Mutating a nanobody against a Sel1 repeat protein

The target is a Sel1 repeat family protein from Zarconia navalis LEGE 11467, or possibly one domain of it: MSSILTTAQTAYDNGNYDRALQLLLPLAEAGHAEAQCLVGSIYHLGLGSIEPNEPEAEKWYTFASDRGHGLASNNLAALIGSSDRERAKALCQLAIAQGFRHAPNSF

The binder starts as this nanobody: QVQLQESGGGLVQPGGSLRLSCTASESISPIFRMGWYRQISGKERELVARIFLGRNRIDYSDSVKGRFTITRDNTKNTVYLQMNSLKRGDTAVYYCNAFAYPGRVIYDIWGQGTQVTVSS

Predicted structure:
Amino acid sequence: MSSILTTAQTAYDNGNYDRALQLLLPLAEAGHAEAQCLVGSIYHLGLGSIEPNEPEAEKWYTFASDRGHGLASNNLAALIGSSDRERAKALCQLAIAQGFRHAPNSF
Amino acid sequence: QVQLQESGGGLVQPGGSLRLSCTASESISPIFRMGWYRQISGKERELVARIFLGRNRIDYSDSVKGRFTITRDNTKNTVYLQMNSLKRGDTAVYYCNAFAYPGRVIYDIWGQGTQVTVSS
Repeated sequence: MSSILTTAQTAYDNGNYDRALQLLLPLAEAGHAEAQCLVGSIYHLGLGSIEPNEPEAEKWYTFASDRGHGLASNNLAALIGSSDRERAKALCQLAIAQGFRHAPNSF
Repeated sequence: QVQLQESGGGLVQPGGSLRLSCTASESISPIFRMGWYRQISGKERELVARIFLGRNRIDYSDSVKGRFTITRDNTKNTVYLQMNSLKRGDTAVYYCNAFAYPGRVIYDIWGQGTQVTVSS
């Protein structure tokens, strides 16, 4: 399981998004927050052969955010920031509490 | 930090045209998506048009489709919004937006906004 996740993360980081998604989906369905975050990003940005799909991205980011994944909370804030400014601000604060340490988005 | 500068807003009569531009103050790399959103007074921001860099995909909201055209000049870090056949309902503050994703973090970058007023 962890070696499959590492392989999927490497594929993602190398831009092999279709392969990454193939490996990540079973892990995300099993509840692995890191996999859920990356699946969310693939749908959010429309990576590889996947068309952008914001409802699907929101679903996966929300699962990861609920499991304490700070990066997922940050990326969820970016996803909804144009339509729900107050919730996006709250998600940025949540991301910080969850260990997100990169420069925050401004809303 | 990267900032976005909008220009080209103003007052125009119904049926008129405006061209908005948005320039990044520094190179944003990698940039995934750039676009325009608008905020009509008393409402939430809404999508107007966005362009996905590195693929042939442009999204327009239904209310502007056929009237507005988004383009990009990669050599100038600039996106444009050509706004034709303007209507009073197009009156809003127009914001440029860019998404950059160095590594796995998505940065959502917004301009200060430029006012477009369609009024006789």

Both chains are numbered sequentially, so nanobody positions follow no antibody scheme. The site spans several target helices and their adjoining loops. Target H44, L45, L71, N75, A78 and F100 offer a mix of hydrophobic surface and hydrogen-bonding groups to the binder's CDR3, which also reaches the target acids D13 and E34. CDR2 faces the target loop from G46 to P52 and the nearby E54.

Every structure here is a computed model, and every effect on binding is predicted from those models, with nothing measured. Each design is made from the best one so far, the template, and compared with it.

We begin with F52L in CDR2, where the phenylalanine rests against target P52. Predicted affinity is essentially unchanged, and the template stays. The leucine finds no lasting partner, while binder R57 comes off target P52 and binder I106 loses its backbone hydrogen bond to target N74. These contacts appear dispensable in this setting.

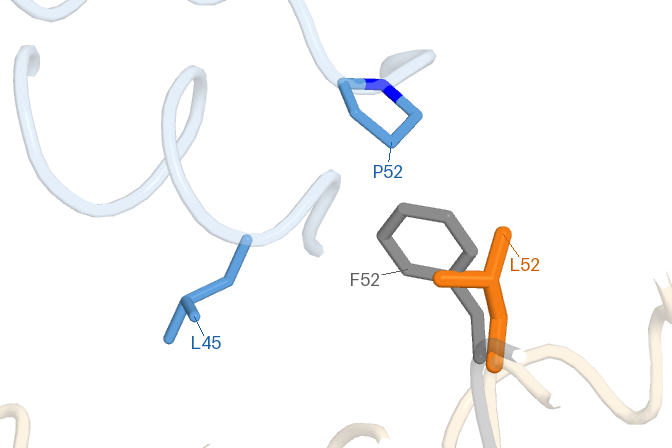
F52L is shown with the old side chain in gray, the new one in orange, and target L45 and P52 in blue. Dashes in these pictures mark polar contacts in a single prediction; the text counts only contacts that most of the models share.

R104L replaces a CDR3 arginine that forms salt bridges with target D13 and E34, lies against Q9 and L38, and hydrogen bonds through its backbone to N75. The design comes out behind in the prediction. It has no reliable pose to inspect, but leucine cannot pair with either acid, which is a likely cost.

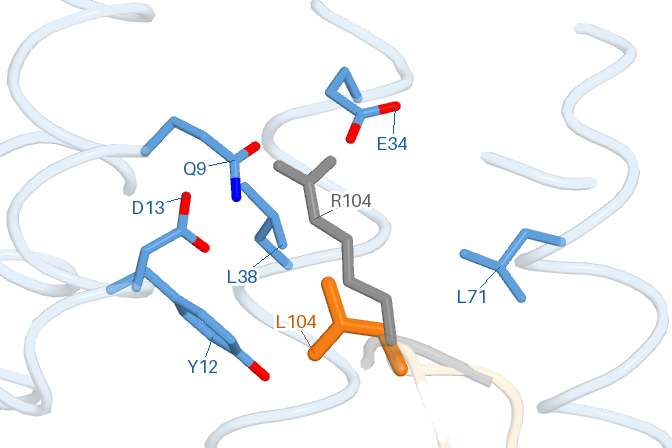
R104L is shown among target Q9, Y12, D13, E34, L38 and L71.

Next door, V105L lengthens a valine nestled against target L71, F100 and H102. Predicted affinity decreases, and the binder cannot be placed with confidence. Since both side chains are hydrophobic, I suspect shape: the space may suit a short, beta-branched residue better than a longer one.

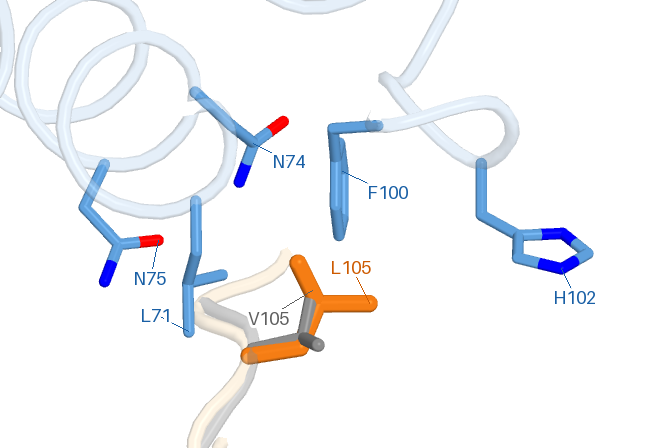
V105L appears with target L71, N74, N75, F100 and H102.

R57Q removes the charge from a CDR2 arginine that pairs with target E51 and leans on P52. The prediction is level with the template, which is retained. Glutamine makes no persistent contact, binder R33 and R50 lose their salt bridges to target E54, and binder Y37 leaves target S82. Perhaps these ion pairs contribute little because water competes well for them.

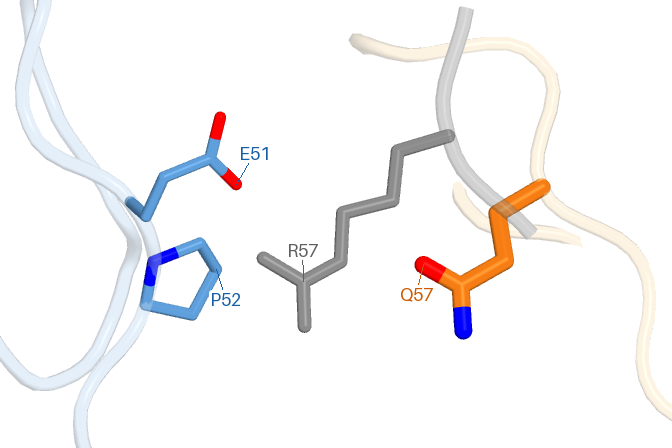
R57Q is drawn beside target E51 and P52.

Y107S takes the ring off a CDR3 tyrosine that only grazes target H102, A103 and N105. Predicted affinity holds steady, and the mutation is not kept. Serine just brushes target N105, and elsewhere binder R55 loses its hydrogen bond to the backbone of target G48. The ring seems to bear little load in this template.

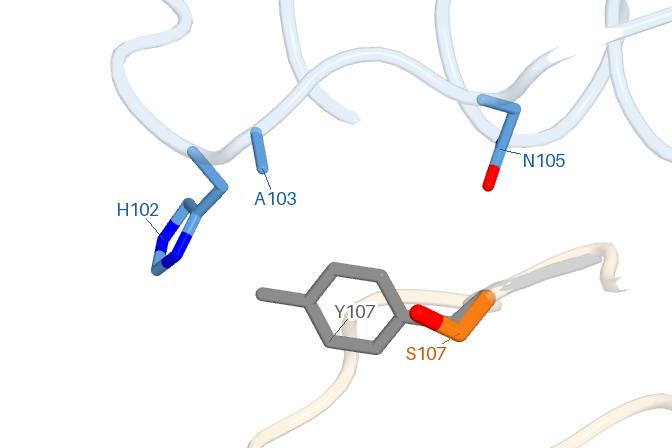
Y107S is shown near target H102, A103 and N105.

R104A cuts the arginine that bridges target D13 and E34 back to a methyl group. This design falls behind in the prediction. No dependable pose emerges, though alanine presumably gives up both the charge pairing and the long stem that lay along target Q9 and L38.

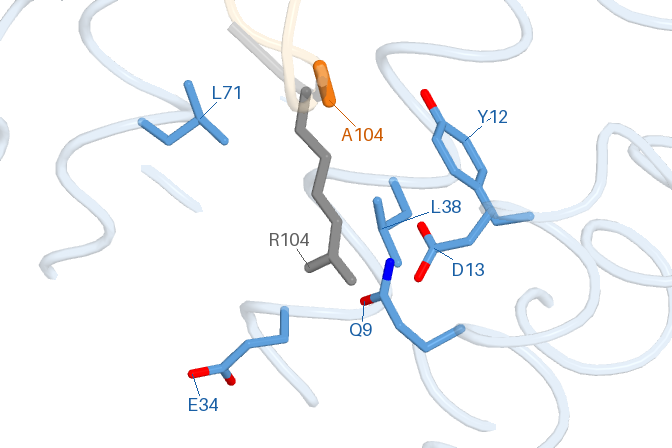
R104A appears with target Q9, D13, E34 and L38 among its surroundings.

Y107F removes only the hydroxyl from the tyrosine skimming target H102, A103 and N105. There is no appreciable change in predicted affinity, so the tyrosine stays. The new ring settles against target H102, and binder F32 picks up target L47. Added contact in a model need not mean a better design.

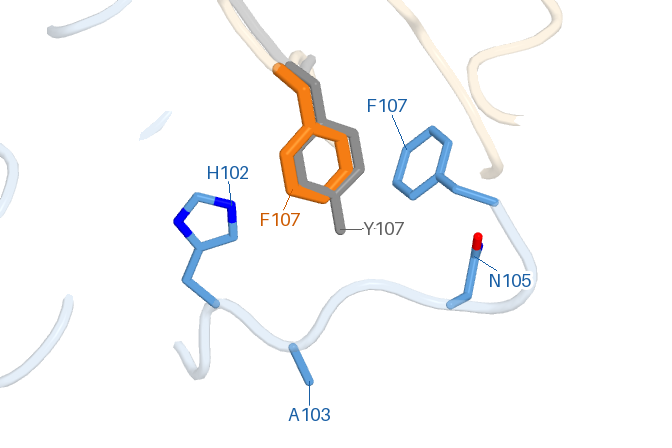
The binder's Y107F is drawn with the target's H102, A103, N105 and F107.

In CDR1, F32L alters a phenylalanine that sits against target L45. The design ties with the template in the prediction and is set aside. Leucine makes only glancing contact with target L45 and L47, suggesting that close aromatic packing here is optional.

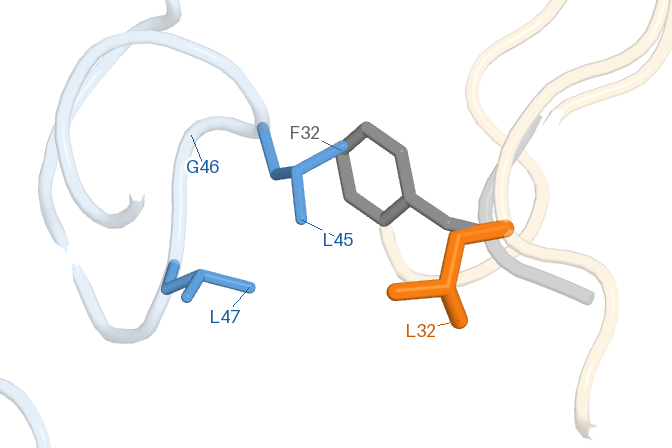
F32L is shown next to target L45, G46 and L47.

R104N puts a short, neutral amide in place of the arginine reaching target D13 and E34. Predicted affinity drops, and the pose is uncertain. With hydrophobic, small and polar replacements all behind, the simplest reading is that this position needs arginine's reach, its positive charge, or both.

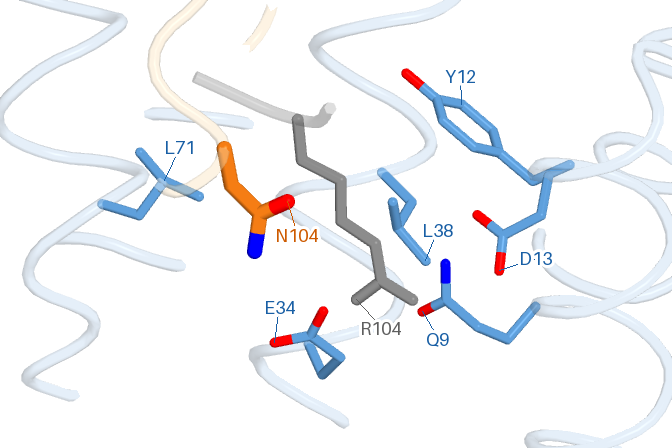
R104N is drawn among target Q9, Y12, D13, E34, L38 and L71.

V105Q brings a polar side chain to the valine's place against target L71, F100 and H102. The design comes out behind in the prediction, without a trustworthy pose. Burying an amide may be costly, but leucine also lost ground, so extra length or the loss of beta branching better explains the two together.

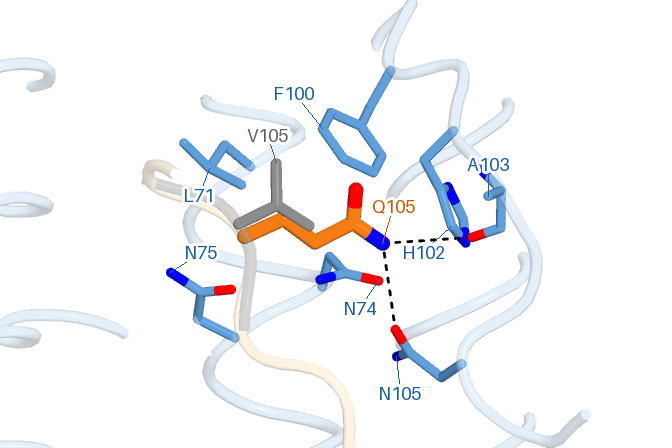
V105Q appears with target residues including L71, N75, F100 and H102.

R50S shortens a CDR2 arginine that forms a salt bridge with target E54. Predicted affinity stays about where it was, and the template is unchanged. Serine has no stable contact with the target. Binder R33 also pairs with that glutamate, which may make a second arginine redundant.

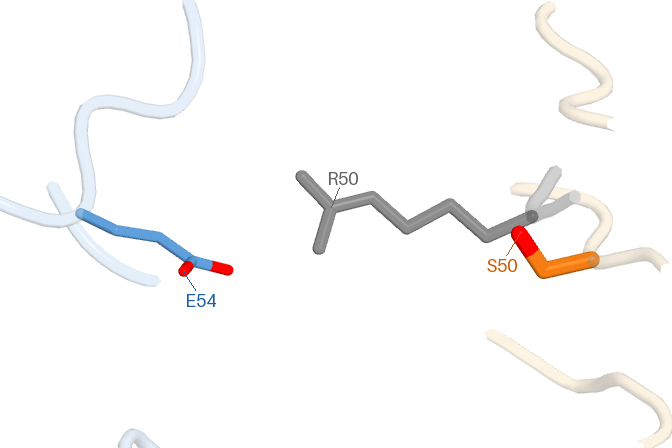
R50S is shown with target E54.

R55E reverses the charge of a CDR2 arginine that hydrogen bonds to the backbone of target G46 and G48. The prediction puts the two designs about even, so the arginine remains. Glutamate holds on to nothing consistently. Binder F99 gains target L45, while both salt bridges to target E54 and the contact of binder Y37 with target S82 disappear. Apparently the arginine's hold on this loop is worth little overall.

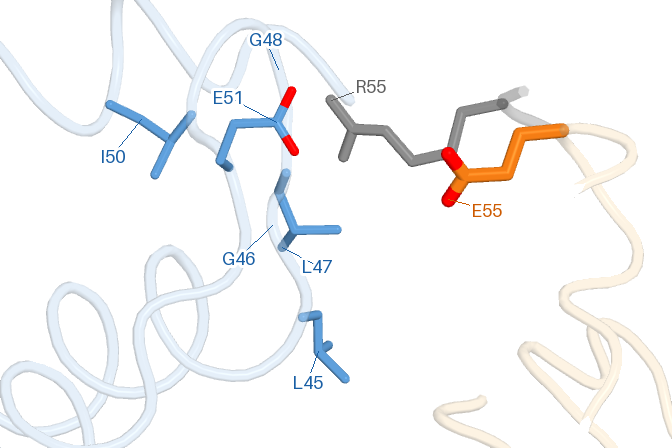
R55E is drawn beside target L45, G46, L47, G48, I50 and E51.

R55F swaps the same arginine, with its bonds to target G46 and G48, for an aromatic ring. Predicted affinity increases, and this design becomes the template. The phenylalanine lies along target S49, I50, E51 and P52. Farther away, binder F32 gains target L47, binder F99 gains target L45, and binder D108 gains target F107. The ring probably gives the loop a broad surface to rest on, and may help seat the rest of the binder.

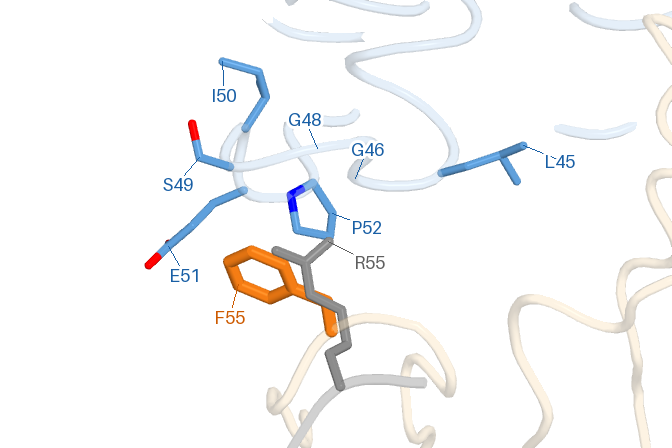
R55F is shown with target residues including G46, S49, I50, E51 and P52.

F52L is now made alongside F55, again replacing the ring that touches target P52. This time predicted affinity decreases. Leucine has no regular contact, and binder R57 loses a hydrogen bond that it makes to the backbone of target P52 in this template. The rings of binder F52 and F55 may hold that proline cooperatively, which would explain why a once neutral mutation now has a cost.

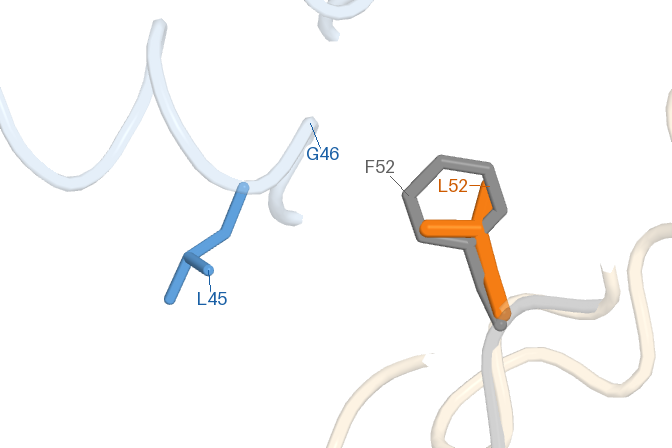
F52L is shown near target L45 and G46, with the old binder superimposed on the new pose.

F52Y adds a hydroxyl to the ring resting on target P52. The result is a draw in the prediction, and phenylalanine is kept. Tyrosine preserves the proline contact, and binder Y107 gains a hydrogen bond to target H102. Aromatic faces commonly stack well on proline, and either ring seems to serve.

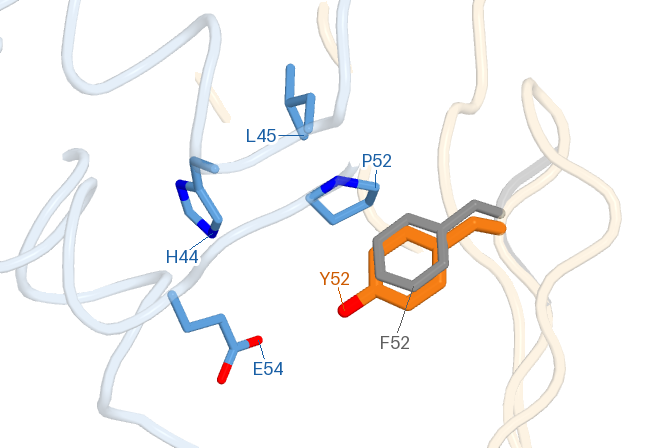
F52Y appears with target H44, L45, P52 and E54.

D108N neutralizes a CDR3 aspartate that, in this template, touches target A78 and F107 and bonds through its backbone to S106. The design comes out ahead in the prediction, so the template now carries R55F+D108N. Asparagine keeps both packing contacts and adds a hydrogen bond to the backbone of target A78, while its own backbone bonds to target N105. Binder R104 slips off target Q9. The likely advantage is that an amide can donate to a carbonyl, as a carboxylate cannot, and costs less to withdraw from water.

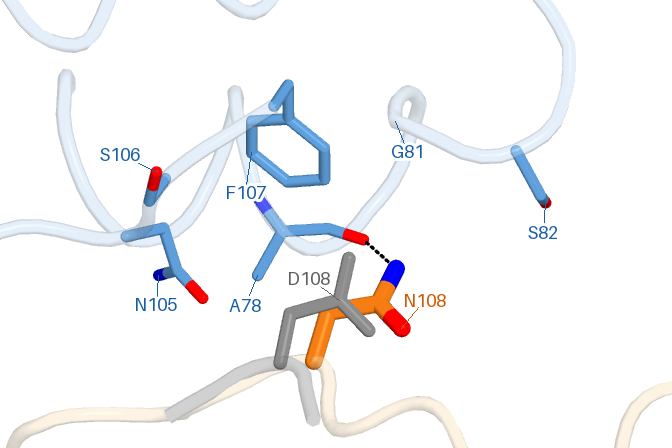
D108N is shown among target A78, G81, S82, N105, S106 and F107.

On this template, F52Y again modifies the phenylalanine against target P52. Predicted affinity is much the same, and the mutation is not carried forward. The tyrosine sits on the proline as before, with no evident use for its hydroxyl.

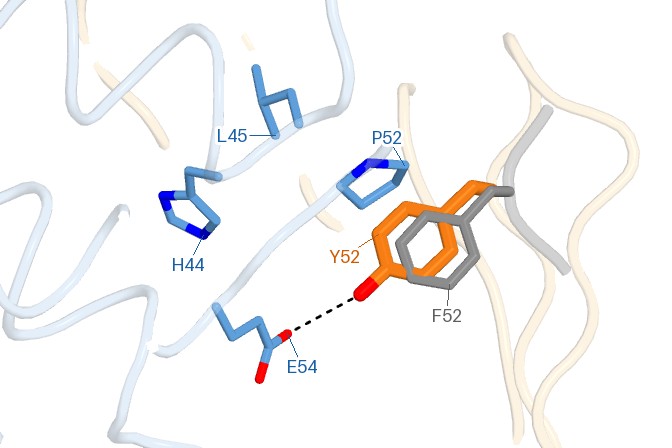
F52Y is drawn beside target H44, L45, P52 and E54.

N108E puts a longer, acidic side chain in place of the asparagine that bonds to target A78 and N105 and touches F107. Predicted affinity decreases sharply. Glutamate makes no sustained contact, binder F99 loses target H44 and L45, and binder V105 loses target H102. Both acids thus trail asparagine, and I infer that glutamate's extra length compounds an unwelcome charge, disturbing other parts of CDR3.

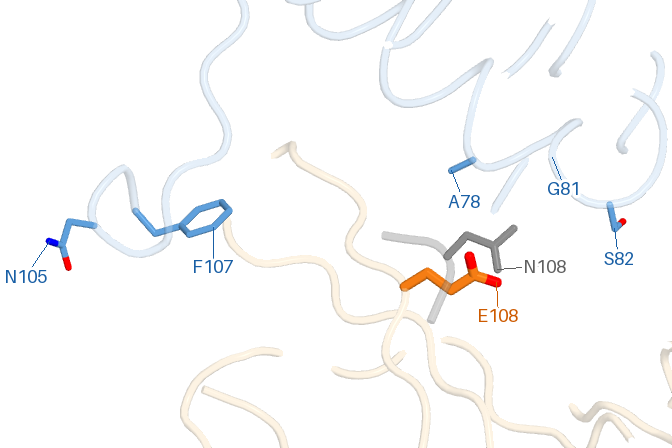
N108E appears with target A78, G81, S82, N105 and F107.

F55K exchanges the ring, which here covers target G46 and S49 through P52, for a flexible amine. Predicted affinity increases, and the lysine is adopted. It hydrogen bonds to the backbone of target G46, G48 and I50 while still lying against G46 and P52. Its compact ammonium group probably fits among the loop's carbonyls better than arginine's flat guanidinium. Charge alone is a poor explanation, since glutamate matched arginine and phenylalanine beat it.

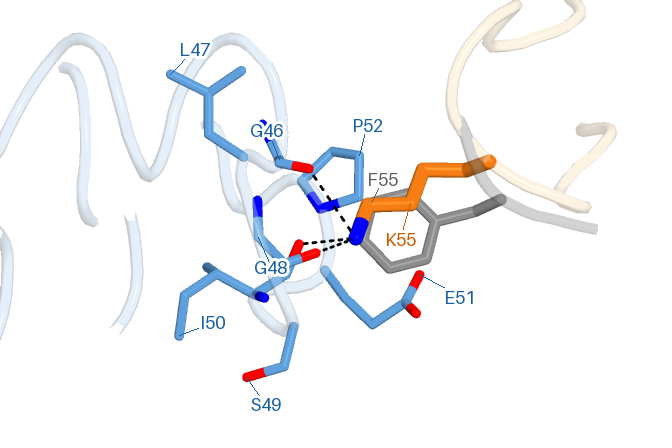
F55K is shown along the target loop from G46 to P52.

The best design overall is R55K+D108N, which comes out far ahead of the start in the prediction and has a confidently modelled interface. Its sequence is: QVQLQESGGGLVQPGGSLRLSCTASESISPIFRMGWYRQISGKERELVARIFLGKNRIDYSDSVKGRFTITRDNTKNTVYLQMNSLKRGDTAVYYCNAFAYPGRVIYNIWGQGTQVTVSS

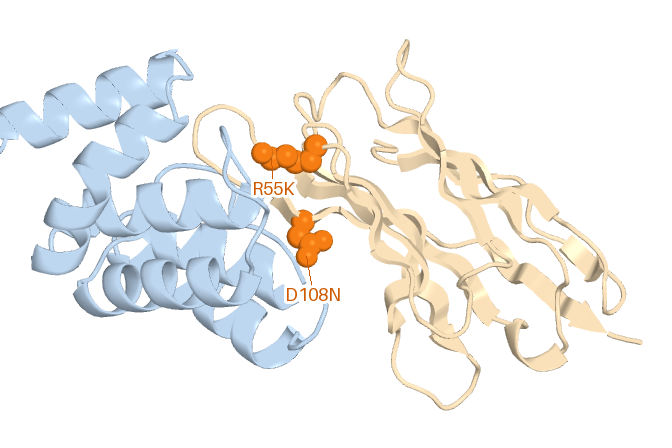
The whole final complex is shown with the target in pale blue, the binder in pale orange, and the side chains changed by R55K+D108N as orange spheres.

The predictions favor a binder anchored by CDR3. They want a long, positive arginine at 104 for target D13 and E34, a compact valine at 105 against target L71, F100 and H102, and a neutral asparagine at 108 to bond with the backbone of target A78. Binder I106 also lies against target H44 and L45 and makes backbone hydrogen bonds, although no mutation tests its importance. In CDR2, the preference is for lysine at 55 to engage the backbone of the target's G46 to I50 loop, with phenylalanine as runner-up, and for an aromatic residue at 52 against target P52, at least when 55 is phenylalanine.

By the same predictions, the things to avoid in the binder are shorter, uncharged residues at 104, longer side chains at 105, and acids at 108, especially glutamate. Binder positions 32, 50, 57 and 107 tolerate the replacements tried on the starting design, but as F52L shows, such tolerance can vanish once a neighbor changes.